Client: The target is a bacterial Clan AA aspartic protease: MGKVIERVKFTSLFDPNKSIEVEAVIDTGATMVVLPQNLVDELGLKKVREVKVRYANNATEVKSIYGVVTIEIKGRTGNFDVLAEAEGSQPLIGQVVLEVLDLVVDPKTRTLIPNPRSPDMPMIEIL

My starting nanobody, numbered sequentially, is: QVQLVESGGGLVQAGGSLRLSCAASGRTSSINVMGWFRQAPGKEREFVAAISWIFGSTYYADSVKGRFTISRDNAKNTVYLQMNSLKPEDTAVYYCAASTIYRTDVSPSSNFAYWGQGTQVTVSS

Consultant: All structures and effects discussed here come from computational prediction, not measurement.

Client: Which way do V33->N, Y59->W and D105->K together shift affinity?

Consultant: Sharply downward in the prediction, so the parent sequence stays. Binder V33 lies against target L13 and N79, while binder Y59 covers target F14, V48, G67 and V68 and hydrogen-bonds to D81. Binder D105 only grazes the target. The mutant has no reliable placement, perhaps because asparagine is too polar at 33 or tryptophan lacks the tyrosine hydroxyl.

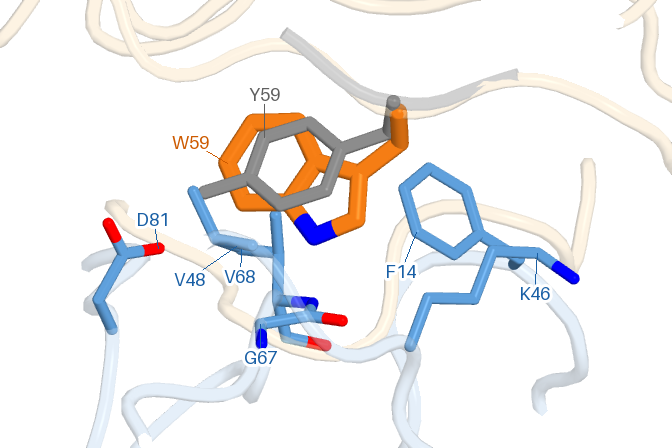
Y59->W overlaid on the earlier pose near target F14, V48 and D81, with the old side chain gray, the new orange and target residues blue. Dashes in these pictures mark polar contacts in a single prediction; only those that persist from model to model count as bonds in the text.

Client: Do S29->G and F55->Y make this a weaker binder?

Consultant: No, a stronger one is predicted, and this becomes the parent sequence. In CDR2, F55 rests on target V96, whereas Y55 meets target F80 and D81. Binder F112 also gains target F14. Position 29 makes no lasting contact either way, so tyrosine is the likelier cause, though it isn't isolated.

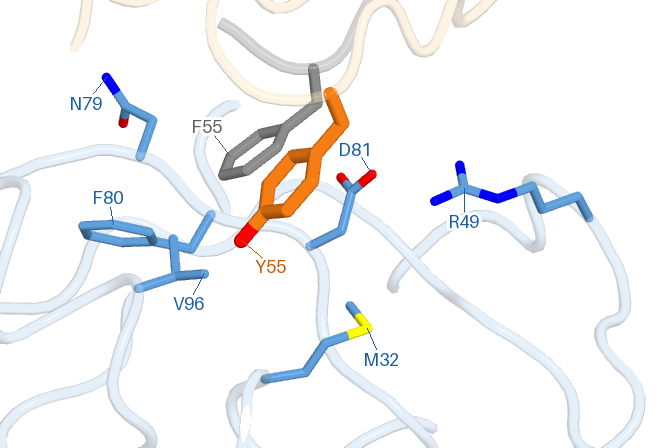
F55->Y beside target F80, D81 and V96.

Client: I'm thinking about N32->S, V33->S and Y55->G. Worth it?

Consultant: Probably not; binding is predicted to fall steeply. In CDR1, N32 hydrogen-bonds to the backbone and side chain of target N79, and V33 covers target L13. Shrinking both while removing the ring at 55 plausibly strips away too much surface, and no dependable pose remains.

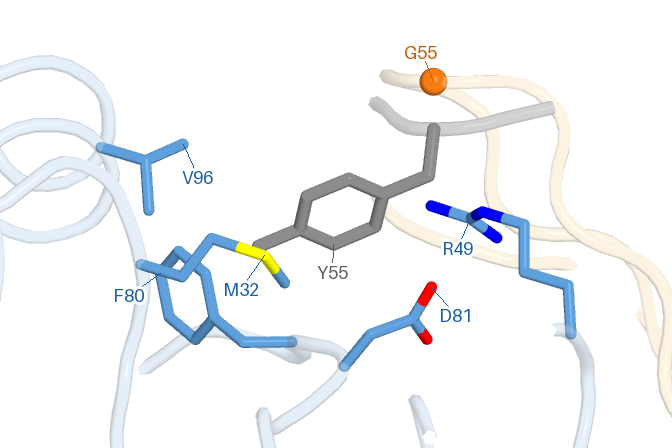
Y55->G near target M32, F80 and D81.

Client: Would you keep or drop the mutant with S99->A, T100->V and T104->Y?

Consultant: Keep it as the parent sequence; modelled binding improves. In CDR3, position 99 trades a hydrogen bond to target N79 for nonpolar contact with target L13. Binder V100 remains peripheral, and Y104 brushes target R76 and S118 through D120, where threonine grazed G75. Binder Y102 also settles against target T77. No single replacement can take the credit.

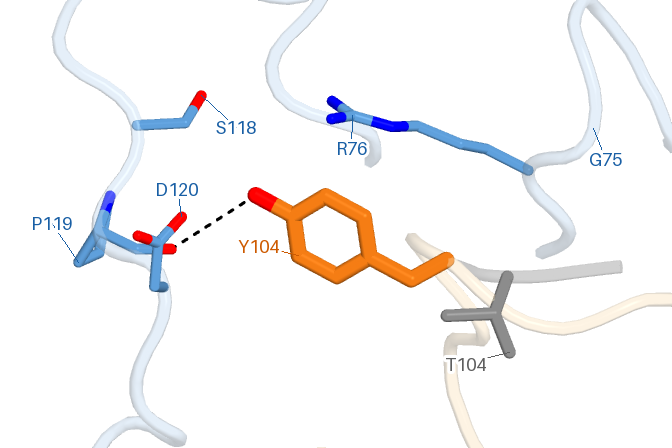
T104->Y near target R76, S118, P119 and D120.

Client: Is combining G29->S, N32->E and W53->L bad news for binding?

Consultant: Yes, predicted binding suffers badly. Binder E32 keeps a hydrogen bond to target N79 but loses asparagine's backbone bond and close fit. Positions 29 and 53 have no stable contacts before or after. The pose shifts, and although binder Y104 gains target R76, binder I54 leaves target F80 and V100, and binder Y55 leaves F80.

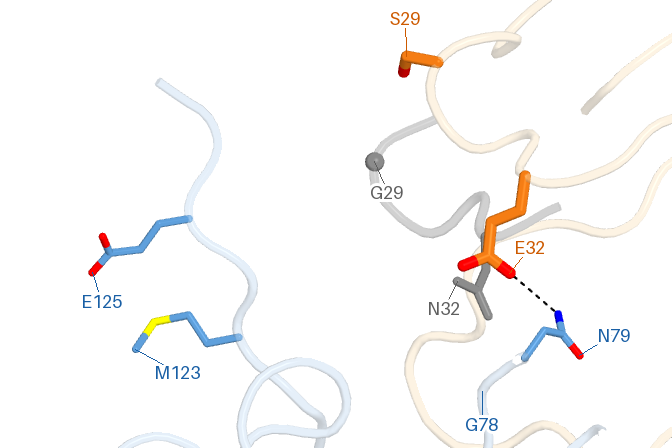
N32->E and G29->S, with target G78, N79, M123 and E125.

Client: Do I54->R, D105->G and N111->A weaken the interaction?

Consultant: Yes, greatly, according to the prediction. Binder R54 reaches target V96 and forms a salt bridge with target E99, but abandons isoleucine's hydrophobic partners, F80 and V100. Binder A111 loses target L13 and a hydrogen bond to T70, while position 105 has little contact to lose. The new charge pair apparently cannot offset these losses.

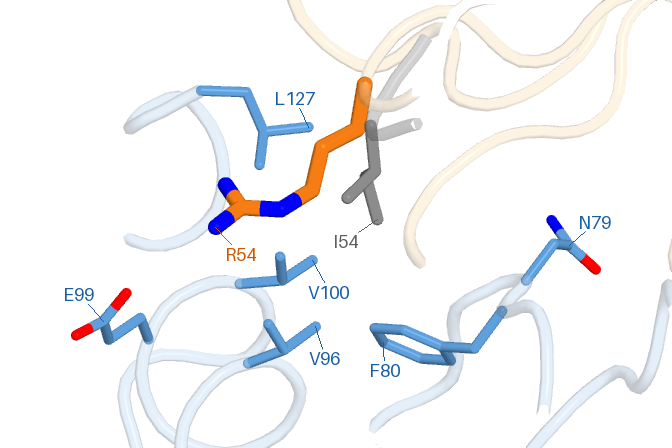
I54->R near target F80, V96, E99 and V100.

Client: Where does affinity go with R27->K, S57->R and R103->Q?

Consultant: Likely far downward, with no trustworthy pose. Binder S57 sits against target V48 and hydrogen-bonds to R49 and D81, so arginine there could crowd the site and repel R49. Binder R103 engages target R76 and the backbone of target V100, so its replacement may hurt too. Binder R27 has no regular partner.

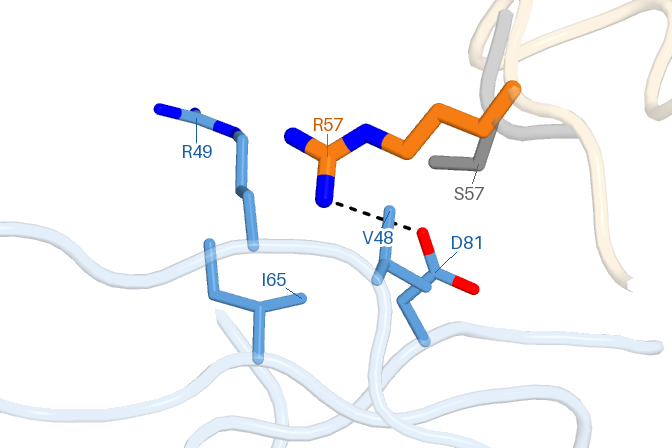
S57->R beside target V48, R49 and D81.

Client: Does S52->L make the binder weaker?

Consultant: No, predicted binding is about the same, and the parent sequence stays. Leucine reaches target N79, F80 and D81, where serine had no firm contact. However, binder Y55 loses target F80 and binder S57 loses target V48, so the gains and losses seem to cancel.

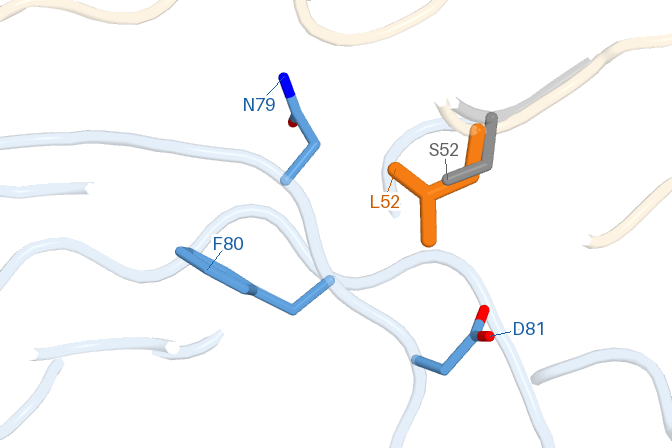
S52->L beside target N79, F80 and D81.

Client: Are V33->Y, Y59->Q and Y102->H worth making?

Consultant: Probably not; a large drop is expected. Binder Y33 gains target V68 and hydrogen bonds to D81 but leaves L13. Binder Q59 retains only target F14 and V48 from tyrosine's broad footprint. Binder H102 keeps the backbone bond to target T77 without the packing. Binder I54 and Y55 also lose target F80, so the new bonds come at considerable cost.

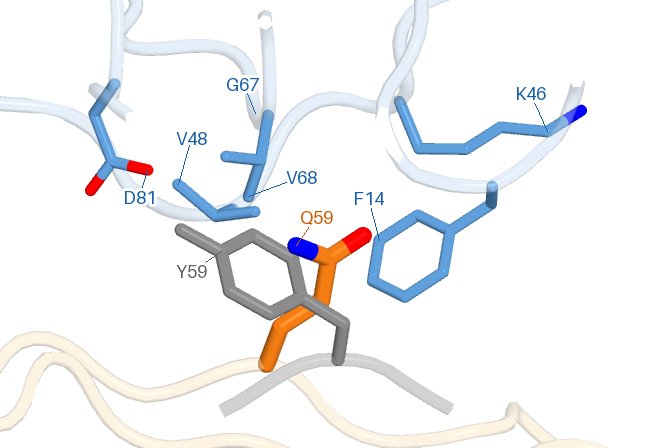
Y59->Q near target F14, K46, V48 and D81.

Client: Keep or drop Y55->I with S107->D?

Consultant: Drop it; computed binding suffers heavily. In the parent sequence, Y55 now spans target M32, F80 and D81, but isoleucine reaches only D81. Binder D107 loses serine's light touch on target E72 and T77, possibly through repulsion from E72. Binder R103 also loses its bond to target V100.

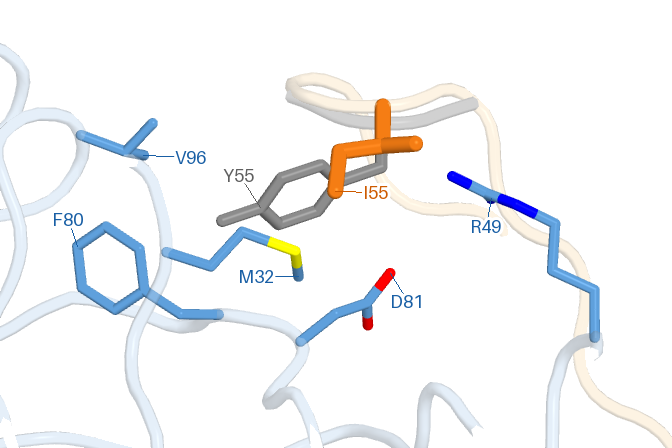
Y55->I near target M32, F80 and D81.

Client: Is T28->S bad news?

Consultant: No, it's predicted to be neutral, and isn't carried forward. Neither side chain at this CDR1 position touches the target consistently, so the lost methyl group probably matters little.

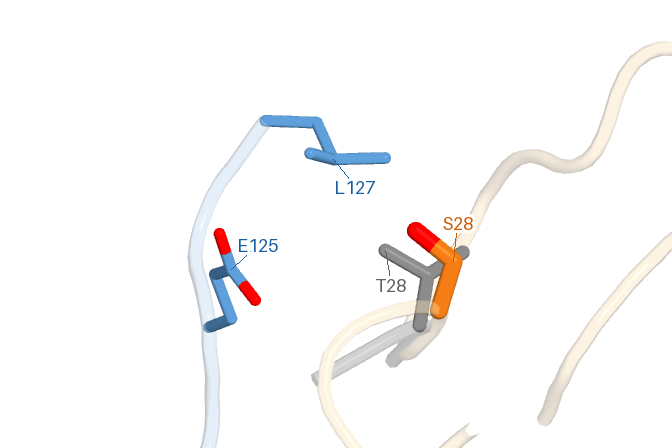
T28->S with target E125 and L127.

Client: Does N111->R weaken the interaction?

Consultant: No, the modelled interaction is essentially unaffected, so the parent sequence stands. Arginine still lies against target L13 and T70, suggesting room for a long side chain. It loses the hydrogen bond to T70 and approaches the like-charged target K9, without evident penalty.

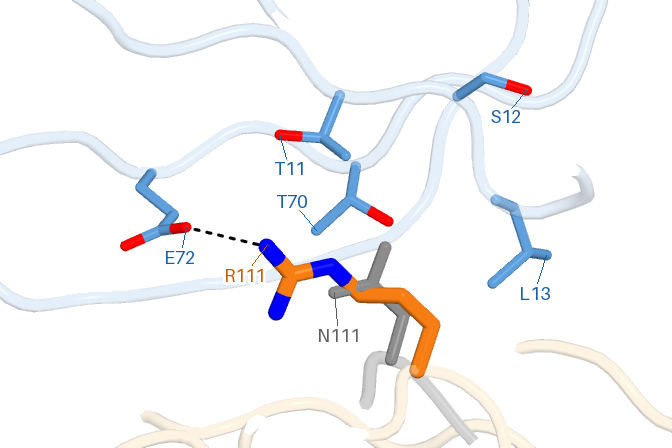
N111->R near target L13, T70 and E72.

Client: In which direction do I101->L and Y102->M move affinity?

Consultant: Downward; affinity likely drops. Binder L101 keeps target V100 and adds target L101. Binder M102 preserves the backbone hydrogen bond with target T77 but loses the ring's packing there. That may explain the decline, though the two replacements aren't separated.

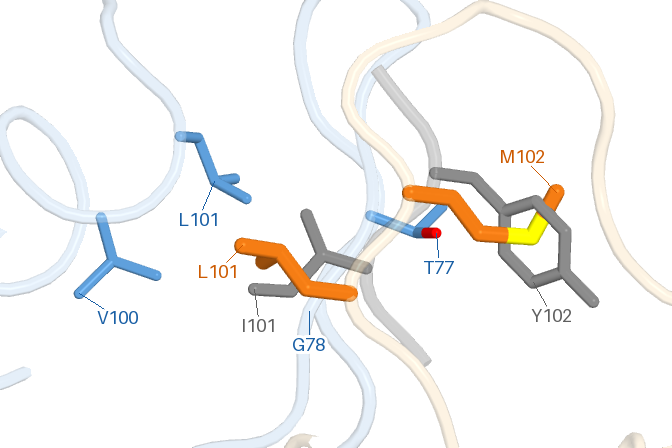
I101->L and Y102->M near target T77, V100 and L101.

Client: Does Y55->N give a weaker binder?

Consultant: Yes, a much weaker one is predicted. This replacement alone leaves the binder without a convincing pose. A small polar amide probably cannot substitute for an aromatic ring spread over target M32, F80 and D81.

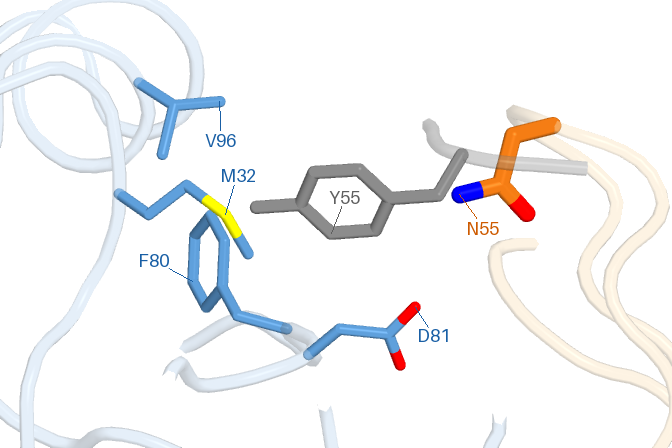
Y55->N near target M32, F80 and D81.

Client: Is Y55->G with A99->D worth it?

Consultant: Probably not; predicted binding falls sharply, and the pose becomes uncertain. Glycine removes that same ring, while aspartate puts a charge where binder A99 meets the hydrophobic target L13. Losing tyrosine might suffice, so aspartate's share is unclear.

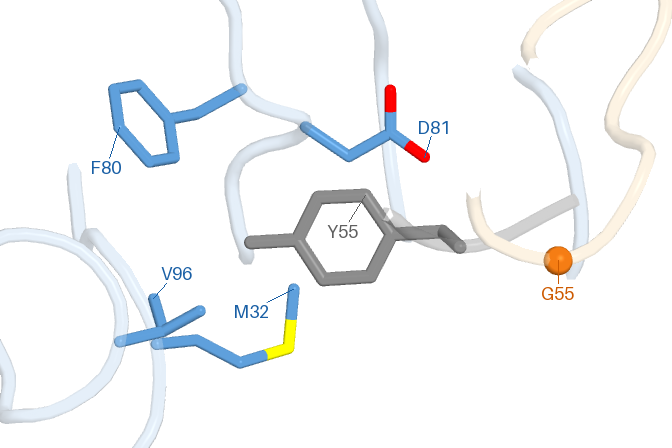
Y55->G near target M32, F80, D81 and V96.

Client: Would you keep T58->Q?

Consultant: Keep it; predicted binding improves, making this the parent sequence. Threonine has no persistent contact, and the longer glutamine only skims target V48. So light a touch doesn't really explain the gain.

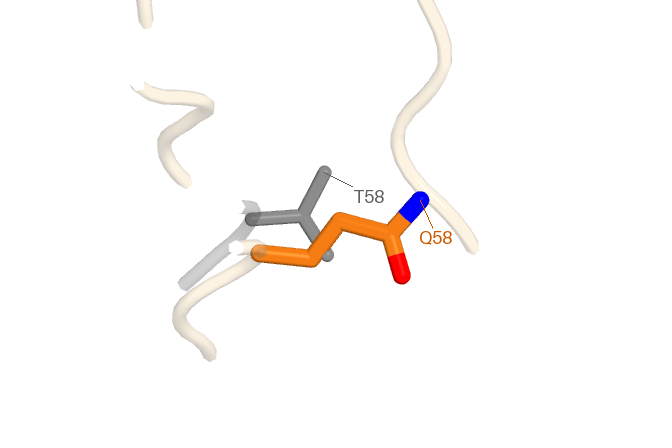
T58->Q, with no target residue close enough to be drawn.

Client: Are G56->Y, S109->G and N111->R together bad news?

Consultant: No, good news: modelled binding rises, and this mutant becomes the parent sequence. Positions 56 and 109 have no sustained contacts before or after. Binder R111 merely brushes target L13, giving up asparagine's packing and its current bond to the target S12 backbone.

Elsewhere, binder Y55 gains target V96 but loses M32, and binder Y59 gains target D81 packing but loses K46. Binder S107 gains target T77, while binder V33 loses target N79. Arginine alone was neutral earlier, so the benefit may be indirect.

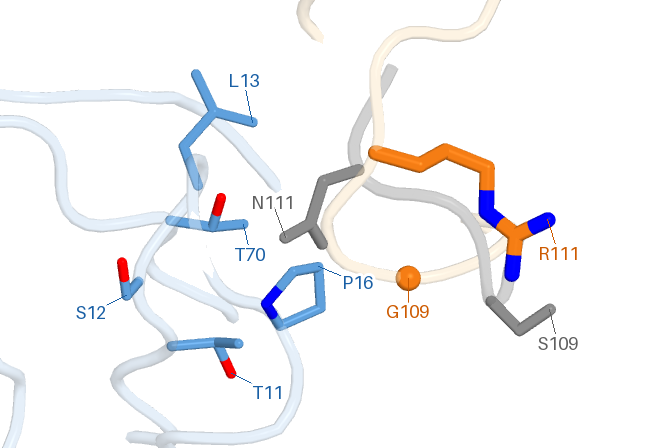
N111->R and S109->G near target S12, L13 and T70.

Client: Does S57->K weaken the interaction?

Consultant: Yes, severely in the prediction, leaving no credible pose. Serine fits against target V48 while hydrogen-bonding to R49 and D81. Lysine might seem suited to acidic D81, but like arginine, it is probably too long and too close to positive R49.

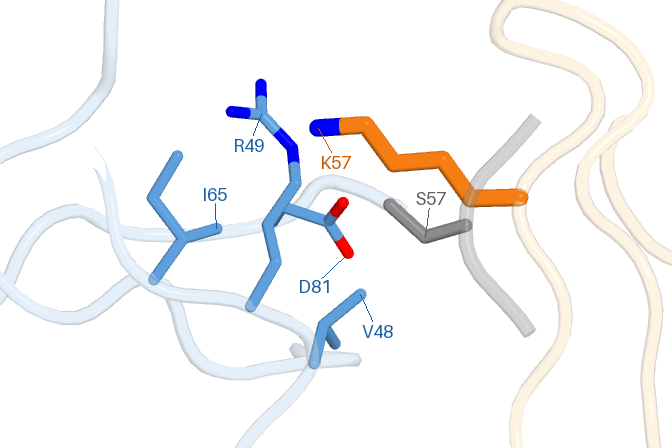
S57->K beside target V48, R49 and D81.

Client: Which design comes out best overall?

Consultant: The one carrying S29->G, F55->Y, G56->Y, T58->Q, S99->A, T100->V, T104->Y, S109->G and N111->R. It has a confidently modelled interface and far better predicted binding than the start: QVQLVESGGGLVQAGGSLRLSCAASGRTGSINVMGWFRQAPGKEREFVAAISWIYYSQYYADSVKGRFTISRDNAKNTVYLQMNSLKPEDTAVYYCAAAVIYRYDVSPGSRFAYWGQGTQVTVSS

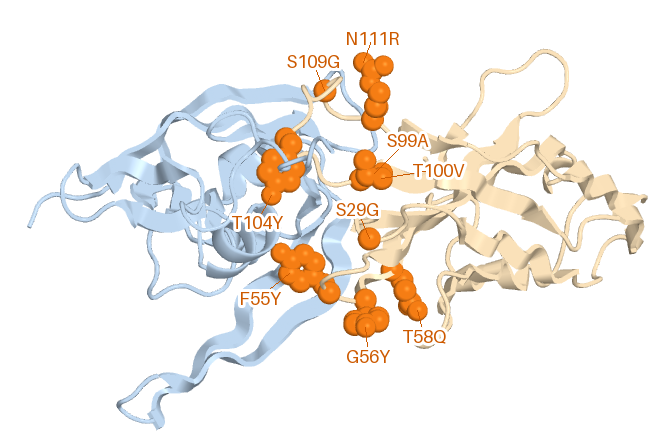
The final complex, with the target pale blue, the binder pale orange and side chains that differ from the start as orange spheres.

Client: What does this target want from a binder?

Consultant: The predictions favor a hydrophobic framework of contacts with well-placed hydrogen bonds. Binder V33, A99 and F112 cover target L13, while binder F47, A50, Y59 and F112 surround target F14. Binder I54 and I101 meet target V100.

The clearest preferences are an aromatic at binder 55, with tyrosine spanning target F80, D81 and V96, and a small serine at 57, bonding to target R49 and D81. Combined replacements also suggest keeping binder N32 on target N79, Y59 on D81, Y102 on T77 and R103 on R76. Binder positions 28, 52 and 111 tolerate the single replacements tried.

Avoid small or nonaromatic residues at 55, long positive ones at 57, and new polar contacts that come at the expense of existing hydrophobic packing.